# Sequence changes in an antibody Fv modelled against the KH-like domain of Der

The starting design was a 229-residue antibody Fv that sat across a helical face and an adjoining loop of the KH-like domain of GTPase Der from Francisella tularensis subsp. holarctica. All structures and binding outcomes here were predictions, with no experimental measurements behind them.

Target sequence: KKITTADATRLMQLAVEAHSPPMVGKFRIKLKYAHVGGHNPPVIVIHGNQVSRLPNSYKRYLENFFREALDFRGTPIVFEFKQSE

Starting design: VH: QVQLVQSGAEVKKPGASVKVSCKASGYNILAYNMHWVRQAPGQGLEWMGRIGNLLDEPKYAPRLQDRVTMTRDTSTSTVYMELSSLRSEDTAVYYCARQRHSSLDYWGQGTTVTVSS VL: DVVMTQSPLSLPVTLGQPASISCKSSQSLLLSDGRTYLNWFQQRPGQSPRRLIYWASNRASGVPDRFSGSGSGTDFTLKISRVEAEDVGVYYCMQSVQTPFTFGQGTRLEIK

Numbering ran sequentially along each chain and followed no antibody scheme. Binder residues are marked VH or VL, and unmarked residues belong to the target.

On the helices, VH Asn28, VH Ala31 and VH Tyr32 covered Leu14 and Phe65, with VH Asn28 also hydrogen-bonding to Glu17. VH Leu54 and VH Leu55 lay against Arg10 and Asp7, respectively. VH Asn53 bonded to the Ala69 backbone, and VH His101 and VH Ser102 made backbone hydrogen bonds to Glu68. In the loop, Asp71 formed a salt bridge with VH Arg50 but lay near the like-charged VH Asp56. VL Leu31, VL Ser32, VL Asp33, VL Tyr37 and VL Ser96 gathered around Arg73 and Gly74.

## VH p.Ala31Gly and VL p.Asp33Leu

The main finding for VH p.Ala31Gly with VL p.Asp33Leu was a greatly weakened predicted interaction. VH Ala31 had rested on Leu14 and Phe65, and VL Asp33 had hydrogen-bonded to the Gly74 backbone, which a leucine side chain cannot do. The variant could not be placed reliably, and the two effects could not be separated.

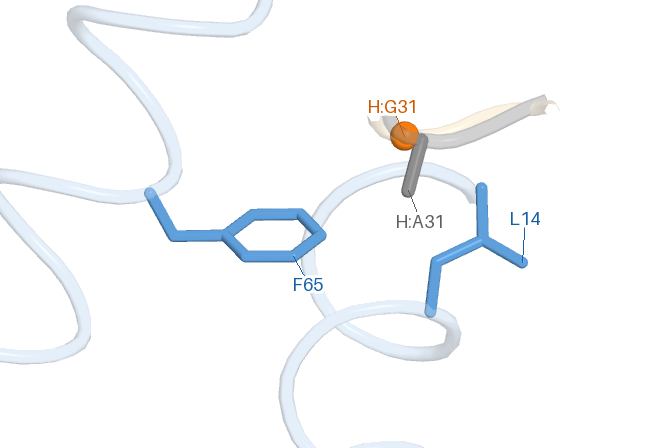
VH p.Ala31Gly overlaid on the earlier design's pose, with the old side chain gray, the new residue orange and target Leu14 and Phe65 blue. In every panel, a dashed line is a polar contact in that particular model; only those that persist from model to model count as bonds in the text.

## VL p.Arg35Tyr and p.Tyr37Gln

In this binder, VL p.Arg35Tyr with p.Tyr37Gln reduced predicted binding. VL Arg35 had only grazed Asn64, whereas VL Tyr37 had lain against Arg73. Losing nonpolar cover for that arginine may have mattered, but the new arrangement was uncertain.

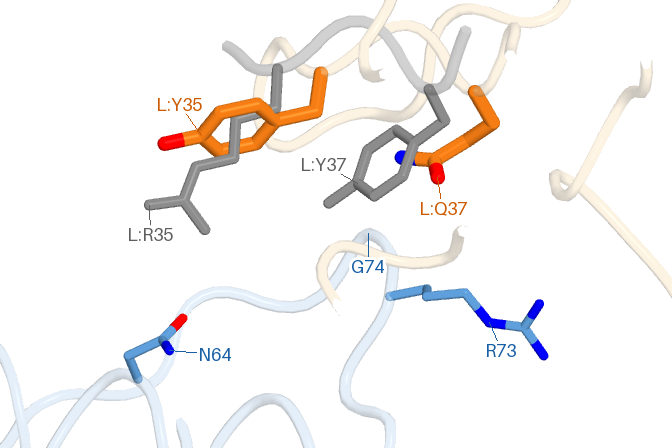
VL p.Tyr37Gln and p.Arg35Tyr with Asn64, Arg73 and Gly74.

## VH p.Leu30Tyr and VL p.Val97Leu

The variant combining VH p.Leu30Tyr and VL p.Val97Leu was predicted to be a worse binder than the best design so far. VH Leu30 had brushed Arg10 and Leu14, and VL Val97 had just reached Arg73. Both replacements added bulk, although no dependable pose emerged to confirm crowding.

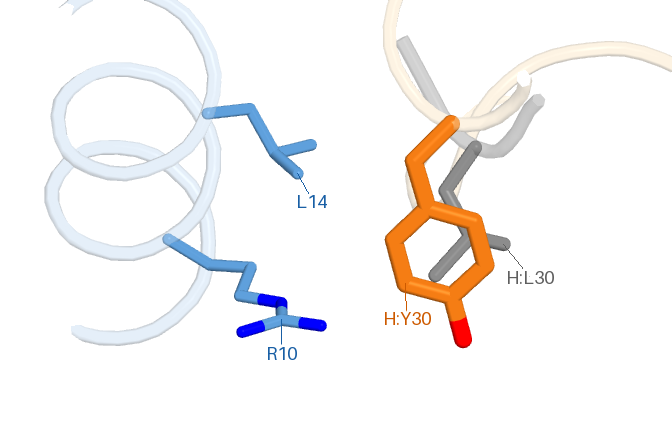
VH p.Leu30Tyr with Arg10 and Leu14.

## VH p.Ala31Tyr and p.Gln99Asn

With VH p.Ala31Tyr and p.Gln99Asn in place, modelled engagement was worse than for the best design so far. A large ring replaced the methyl facing Leu14 and Phe65, and an amide at the fringe of Glu68 and Asp71 was shortened. The pose was too uncertain to implicate either.

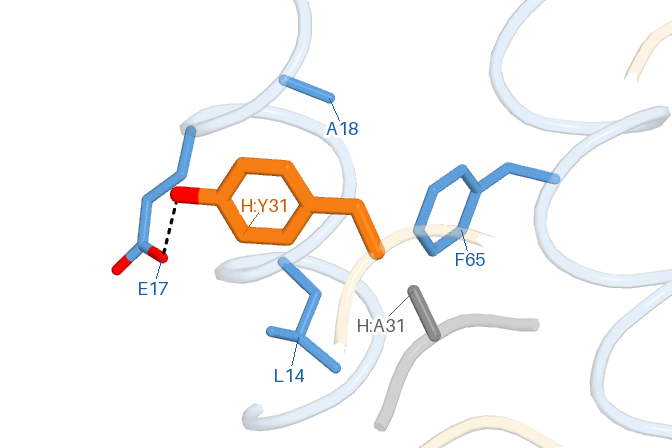
VH p.Ala31Tyr with Leu14, Glu17, Ala18 and Phe65.

## VH p.Leu54Gly and p.His101Gln, VL p.Tyr37Phe and p.Ser96Lys

The key result for VH p.Leu54Gly and p.His101Gln with VL p.Tyr37Phe and p.Ser96Lys was a much weaker predicted interaction. The original VH residues had met Arg10 and Glu68, and both VL residues had met Arg73. No reliable pose was obtained, but removing the leucine side chain and introducing a positive charge near Arg73 were plausible costs.

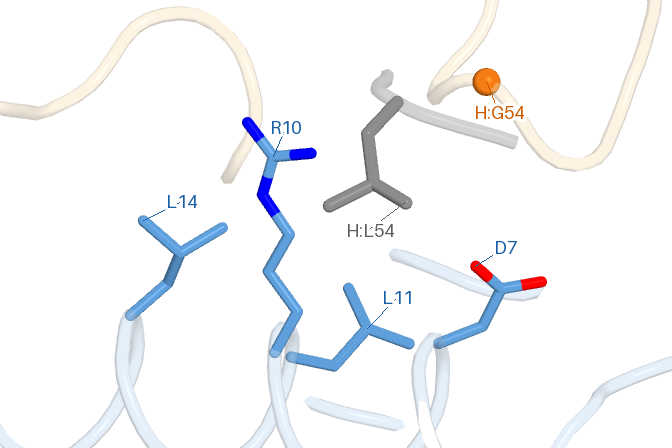
VH p.Leu54Gly overlaid on the earlier design's pose, with Asp7, Arg10, Leu11 and Leu14.

## VH p.Leu30Trp and p.Leu54Val

In this Fv, VH p.Leu30Trp with p.Leu54Val lowered computed binding. Tryptophan enlarged a residue that had skimmed Arg10 and Leu14, while valine shortened one that had leaned on Arg10. The new contacts were unresolved, although both aromatic replacements of VH Leu30 had now accompanied a loss.

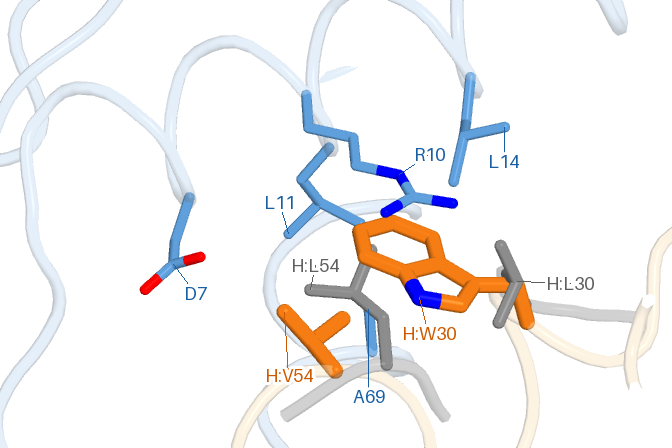
VH p.Leu54Val and p.Leu30Trp with Asp7, Arg10, Leu11, Leu14 and Ala69.

## VH p.Leu54Met

The VH p.Leu54Met variant was predicted to be about as good a binder as the best design so far. The flexible methionine kept the Arg10 contact and also reached Asp7 and Leu11. Elsewhere, hydrogen bonds formed to Glu68 and Arg73 while the one to Glu17 disappeared. The added contacts brought no net advantage, and the change was not kept.

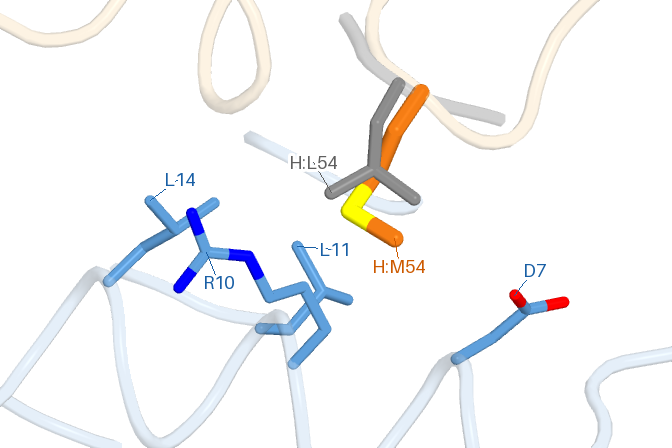
VH p.Leu54Met with Asp7, Arg10, Leu11 and Leu14.

## VH p.Ala31Ile, p.Leu54Thr and p.Arg100Ile, VL p.Ser96Tyr

With VH p.Ala31Ile, p.Leu54Thr and p.Arg100Ile and VL p.Ser96Tyr in place, predicted engagement roughly matched the best design so far. VL Tyr96 kept the backbone bond to Arg73, lay against it and Asp71, and hydrogen-bonded to the latter. VH Ile31 met Phe65 but no longer Leu14, VH Thr54 still met Arg10, and VH Ile100 remained peripheral. Gains and losses may have cancelled, and the starting design was retained.

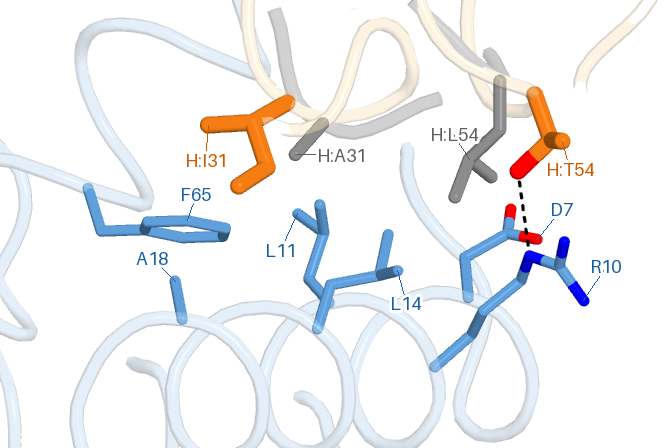
VH p.Ala31Ile and p.Leu54Thr with target residues including Arg10, Leu14 and Phe65.

## VL p.Val97Ile

The point to note about VL p.Val97Ile was that it weakened the predicted interaction. Valine had made only glancing contact with Arg73, and the variant had no trustworthy pose, so the contacts did not explain the cost of one extra carbon.

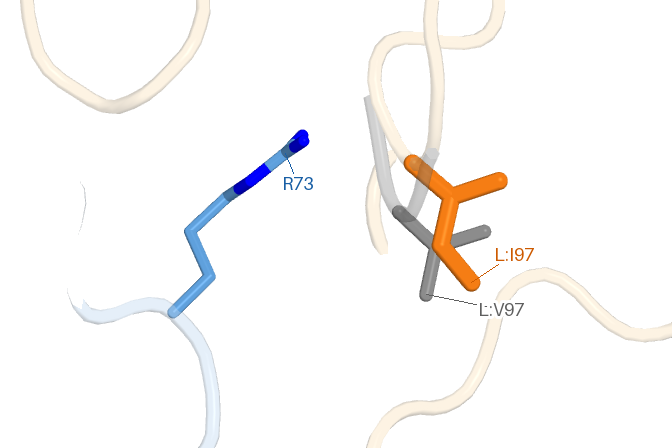
VL p.Val97Ile with Arg73.

## VH p.Ala31Gly

In this binder, VH p.Ala31Gly alone boosted predicted binding and was carried forward. Removing the methyl loosened contact with Leu14 and Phe65, but new hydrogen bonds ran from VH Gln99 and VH Ser102 to Glu68, and from VL Arg35 to Asn64. Glycine may have let the Fv settle differently against the helices. The first variant's large loss therefore pointed to VL p.Asp33Leu, alone or in combination.

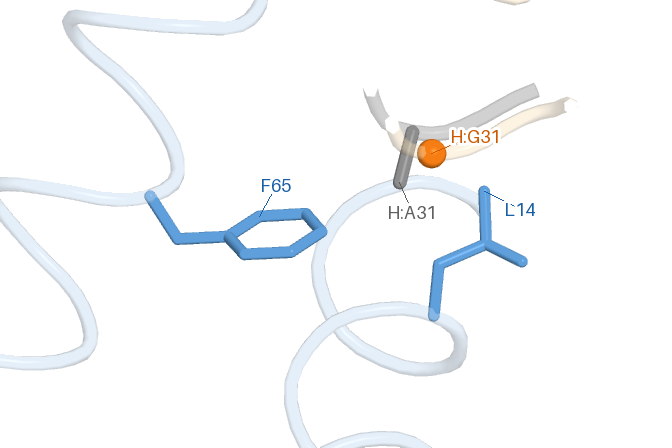
VH p.Ala31Gly with Leu14 and Phe65.

## VH p.Leu55Gln and p.Arg100Tyr

Against this target, the VH p.Leu55Gln and p.Arg100Tyr variant was expected to bind about as well as the best design so far. VH Leu55 had rested on Asp7 and Leu11 and made a backbone bond to Lys1, whereas glutamine merely brushed Lys2 and Asp7. VH Tyr100 stayed at the margin, near Tyr61 and Glu68. Both positions appeared tolerant, and neither change was kept.

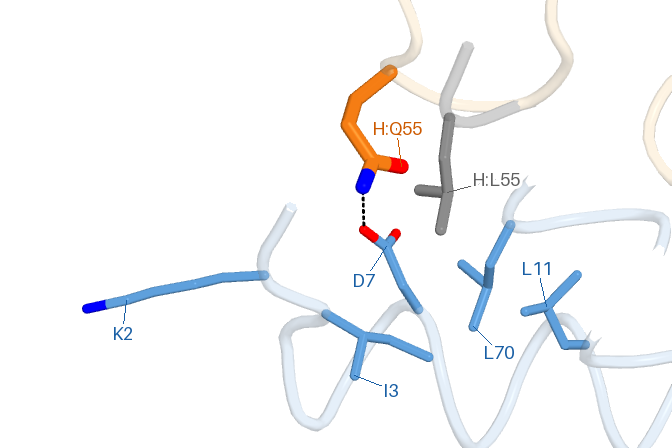
VH p.Leu55Gln with Lys2, Ile3, Asp7, Leu11 and Leu70.

## VH p.Glu57Tyr and p.Gln99Lys, VL p.Arg35His and p.Val97Ser

With VH p.Glu57Tyr and p.Gln99Lys and VL p.Arg35His and p.Val97Ser in place, predicted engagement fell below that of the best design so far. VH Lys99 gave up the Glu68 hydrogen bond and brought a positive charge near Arg73, while VL His35 lost Asn64. These costs may have outweighed the new contact of VH Tyr57 with Lys1. A backbone bond to Arg73 also shifted from VL Ser96 to VL Ser97.

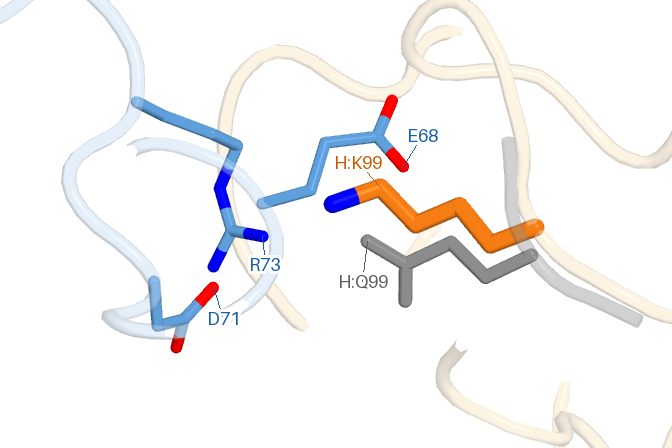
VH p.Gln99Lys with Glu68, Asp71 and Arg73.

## VH p.Tyr32Leu and p.His101Asn, VL p.Ser96Glu and p.Val97Asp

The finding for VH p.Tyr32Leu and p.His101Asn with VL p.Ser96Glu and p.Val97Asp was a weaker modelled interaction. The changes removed the ring lying on Phe65, altered a marginal neighbour of Glu68 and put adjacent acids at positions bordering Arg73. The pose was uncertain, but offering that arginine opposite charges was evidently not enough in this combination.

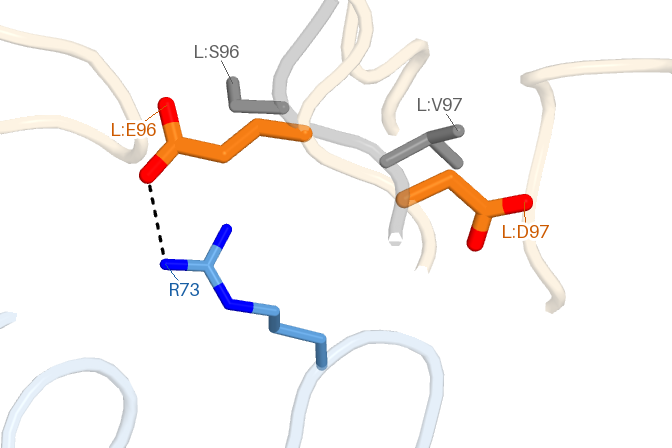
VL p.Ser96Glu and p.Val97Asp with Arg73.

## VH p.Gly52Leu and VL p.Phe101Trp

In this Fv, VH p.Gly52Leu with VL p.Phe101Trp greatly increased predicted binding, and both were carried forward. VH Leu52 pressed against Asp71, where glycine had made no lasting contact, and VL Trp101 met Arg73 with a larger ring than before. VH Asn33 gained a bond to the Glu68 backbone and contact with Ala69, while VH Asn53 released Ala69 and VH Asn28 lost Glu17. Better filling of the space around the target loop was a plausible explanation, although neither change was tested alone.

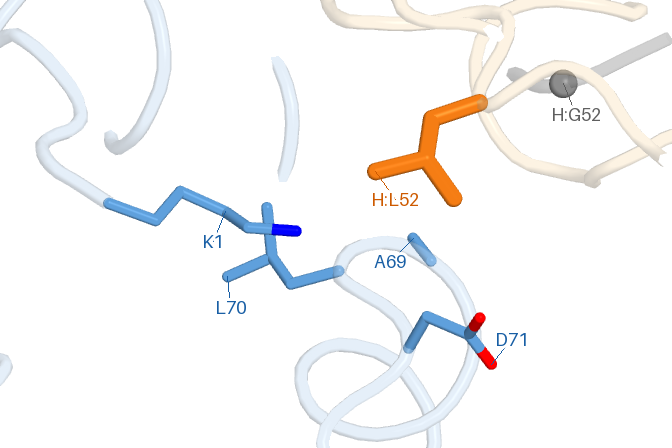
VH p.Gly52Leu with Lys1, Ala69, Leu70 and Asp71.

## VH p.Arg100Leu and p.Ser102Asp, VL p.Arg35Lys and p.Thr99Asp

The variant with VH p.Arg100Leu and p.Ser102Asp and VL p.Arg35Lys and p.Thr99Asp was predicted to be a better binder than the best design so far, and all four changes were kept. VH Asp102 formed a salt bridge with Arg67 and retained the backbone bond to Glu68, although it lost serine's other contacts and sat near that glutamate's like charge. VL Asp99 turned a faint contact with Arg73 into a salt bridge. VL Lys35 still bonded to Asn64, despite nearby Arg67, and VH Leu100 remained peripheral. The new charge pairs probably helped, but their contributions were not isolated.

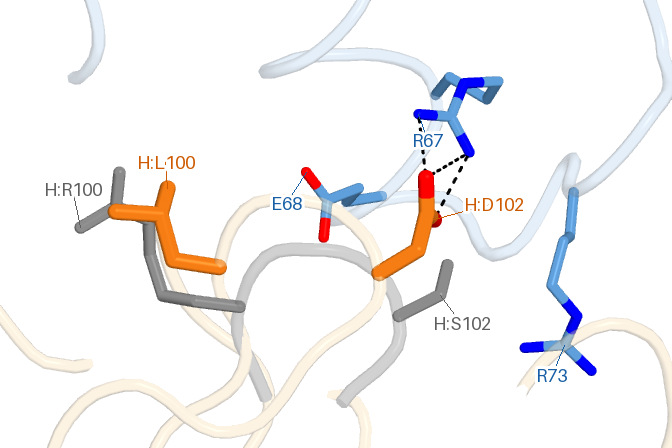
VH p.Ser102Asp and p.Arg100Leu with Arg67, Glu68 and Arg73.

## VL p.Tyr37Leu

With VL p.Tyr37Leu in place, the target was predicted to be engaged about as well as by the best design so far. Leucine still lay against Arg73 but lost tyrosine's hydrogen bond to the Gly74 backbone, suggesting that nonpolar contact sufficed here. The change was not adopted.

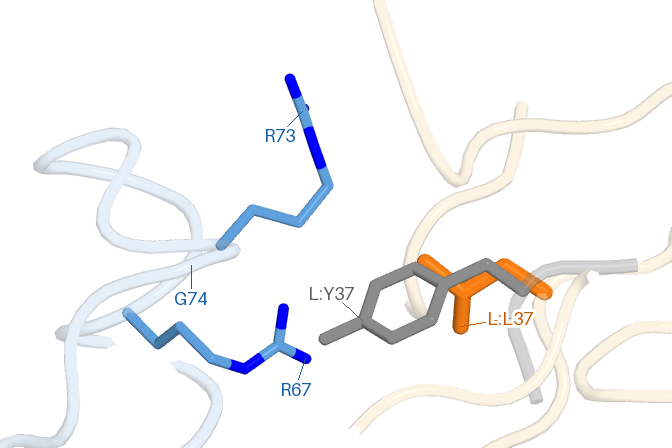
VL p.Tyr37Leu with Arg67, Arg73 and Gly74.

## The final design and the target's preferences

The best design overall carried VH p.Ala31Gly, p.Gly52Leu, p.Arg100Leu and p.Ser102Asp with VL p.Arg35Lys, p.Thr99Asp and p.Phe101Trp. It was predicted to bind far better than the starting design, with a confidently modelled interface.

Final design: VH: QVQLVQSGAEVKKPGASVKVSCKASGYNILGYNMHWVRQAPGQGLEWMGRILNLLDEPKYAPRLQDRVTMTRDTSTSTVYMELSSLRSEDTAVYYCARQLHDSLDYWGQGTTVTVSS VL: DVVMTQSPLSLPVTLGQPASISCKSSQSLLLSDGKTYLNWFQQRPGQSPRRLIYWASNRASGVPDRFSGSGSGTDFTLKISRVEAEDVGVYYCMQSVQDPWTFGQGTRLEIK

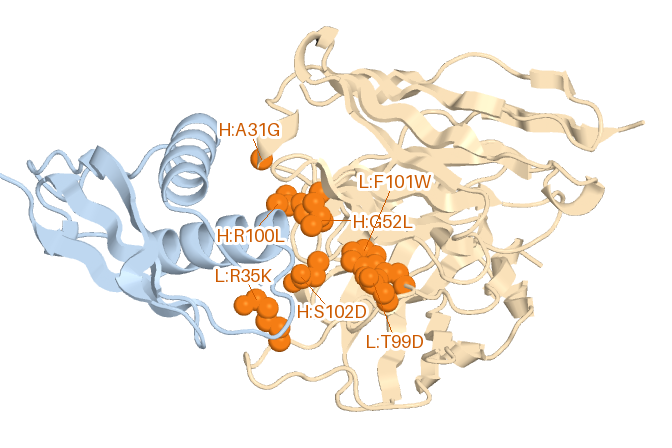
The whole final complex, with the target pale blue, the binder pale orange and side chains that differ from the start as orange spheres.

The predictions favored a binder centred on the target stretch from Asn64 to Gly74. Its charges were matched by VH Asp102 at Arg67, VH Arg50 at Asp71 and VL Asp99 at Arg73. Hydrogen-bond donors suited Glu68, held by VH Asn33 and VH Gln99, and Asn64, held by VL Lys35, while backbone bonds from the CDR3 loops secured Glu68 and Arg73. Larger hydrophobic residues were favored jointly at VH 52 and VL 101, and either tyrosine or leucine served at VL 37. Over Leu14 and Phe65, the preferred arrangement was glycine at VH 31, with contact supplied by VH Asn28, VH Leu30 and VH Tyr32.

The predictions disfavored every variant that replaced VL Val97, although only isoleucine was tested alone. Combined changes also cautioned, less firmly, against aromatic residues at VH 30, glycine at VH 54, lysine or asparagine at VH 99, leucine at VL 33 and either charge at VL 96. Added bulk and complementary charge thus appeared useful only at particular positions, and extra contacts alone did not ensure better predicted binding.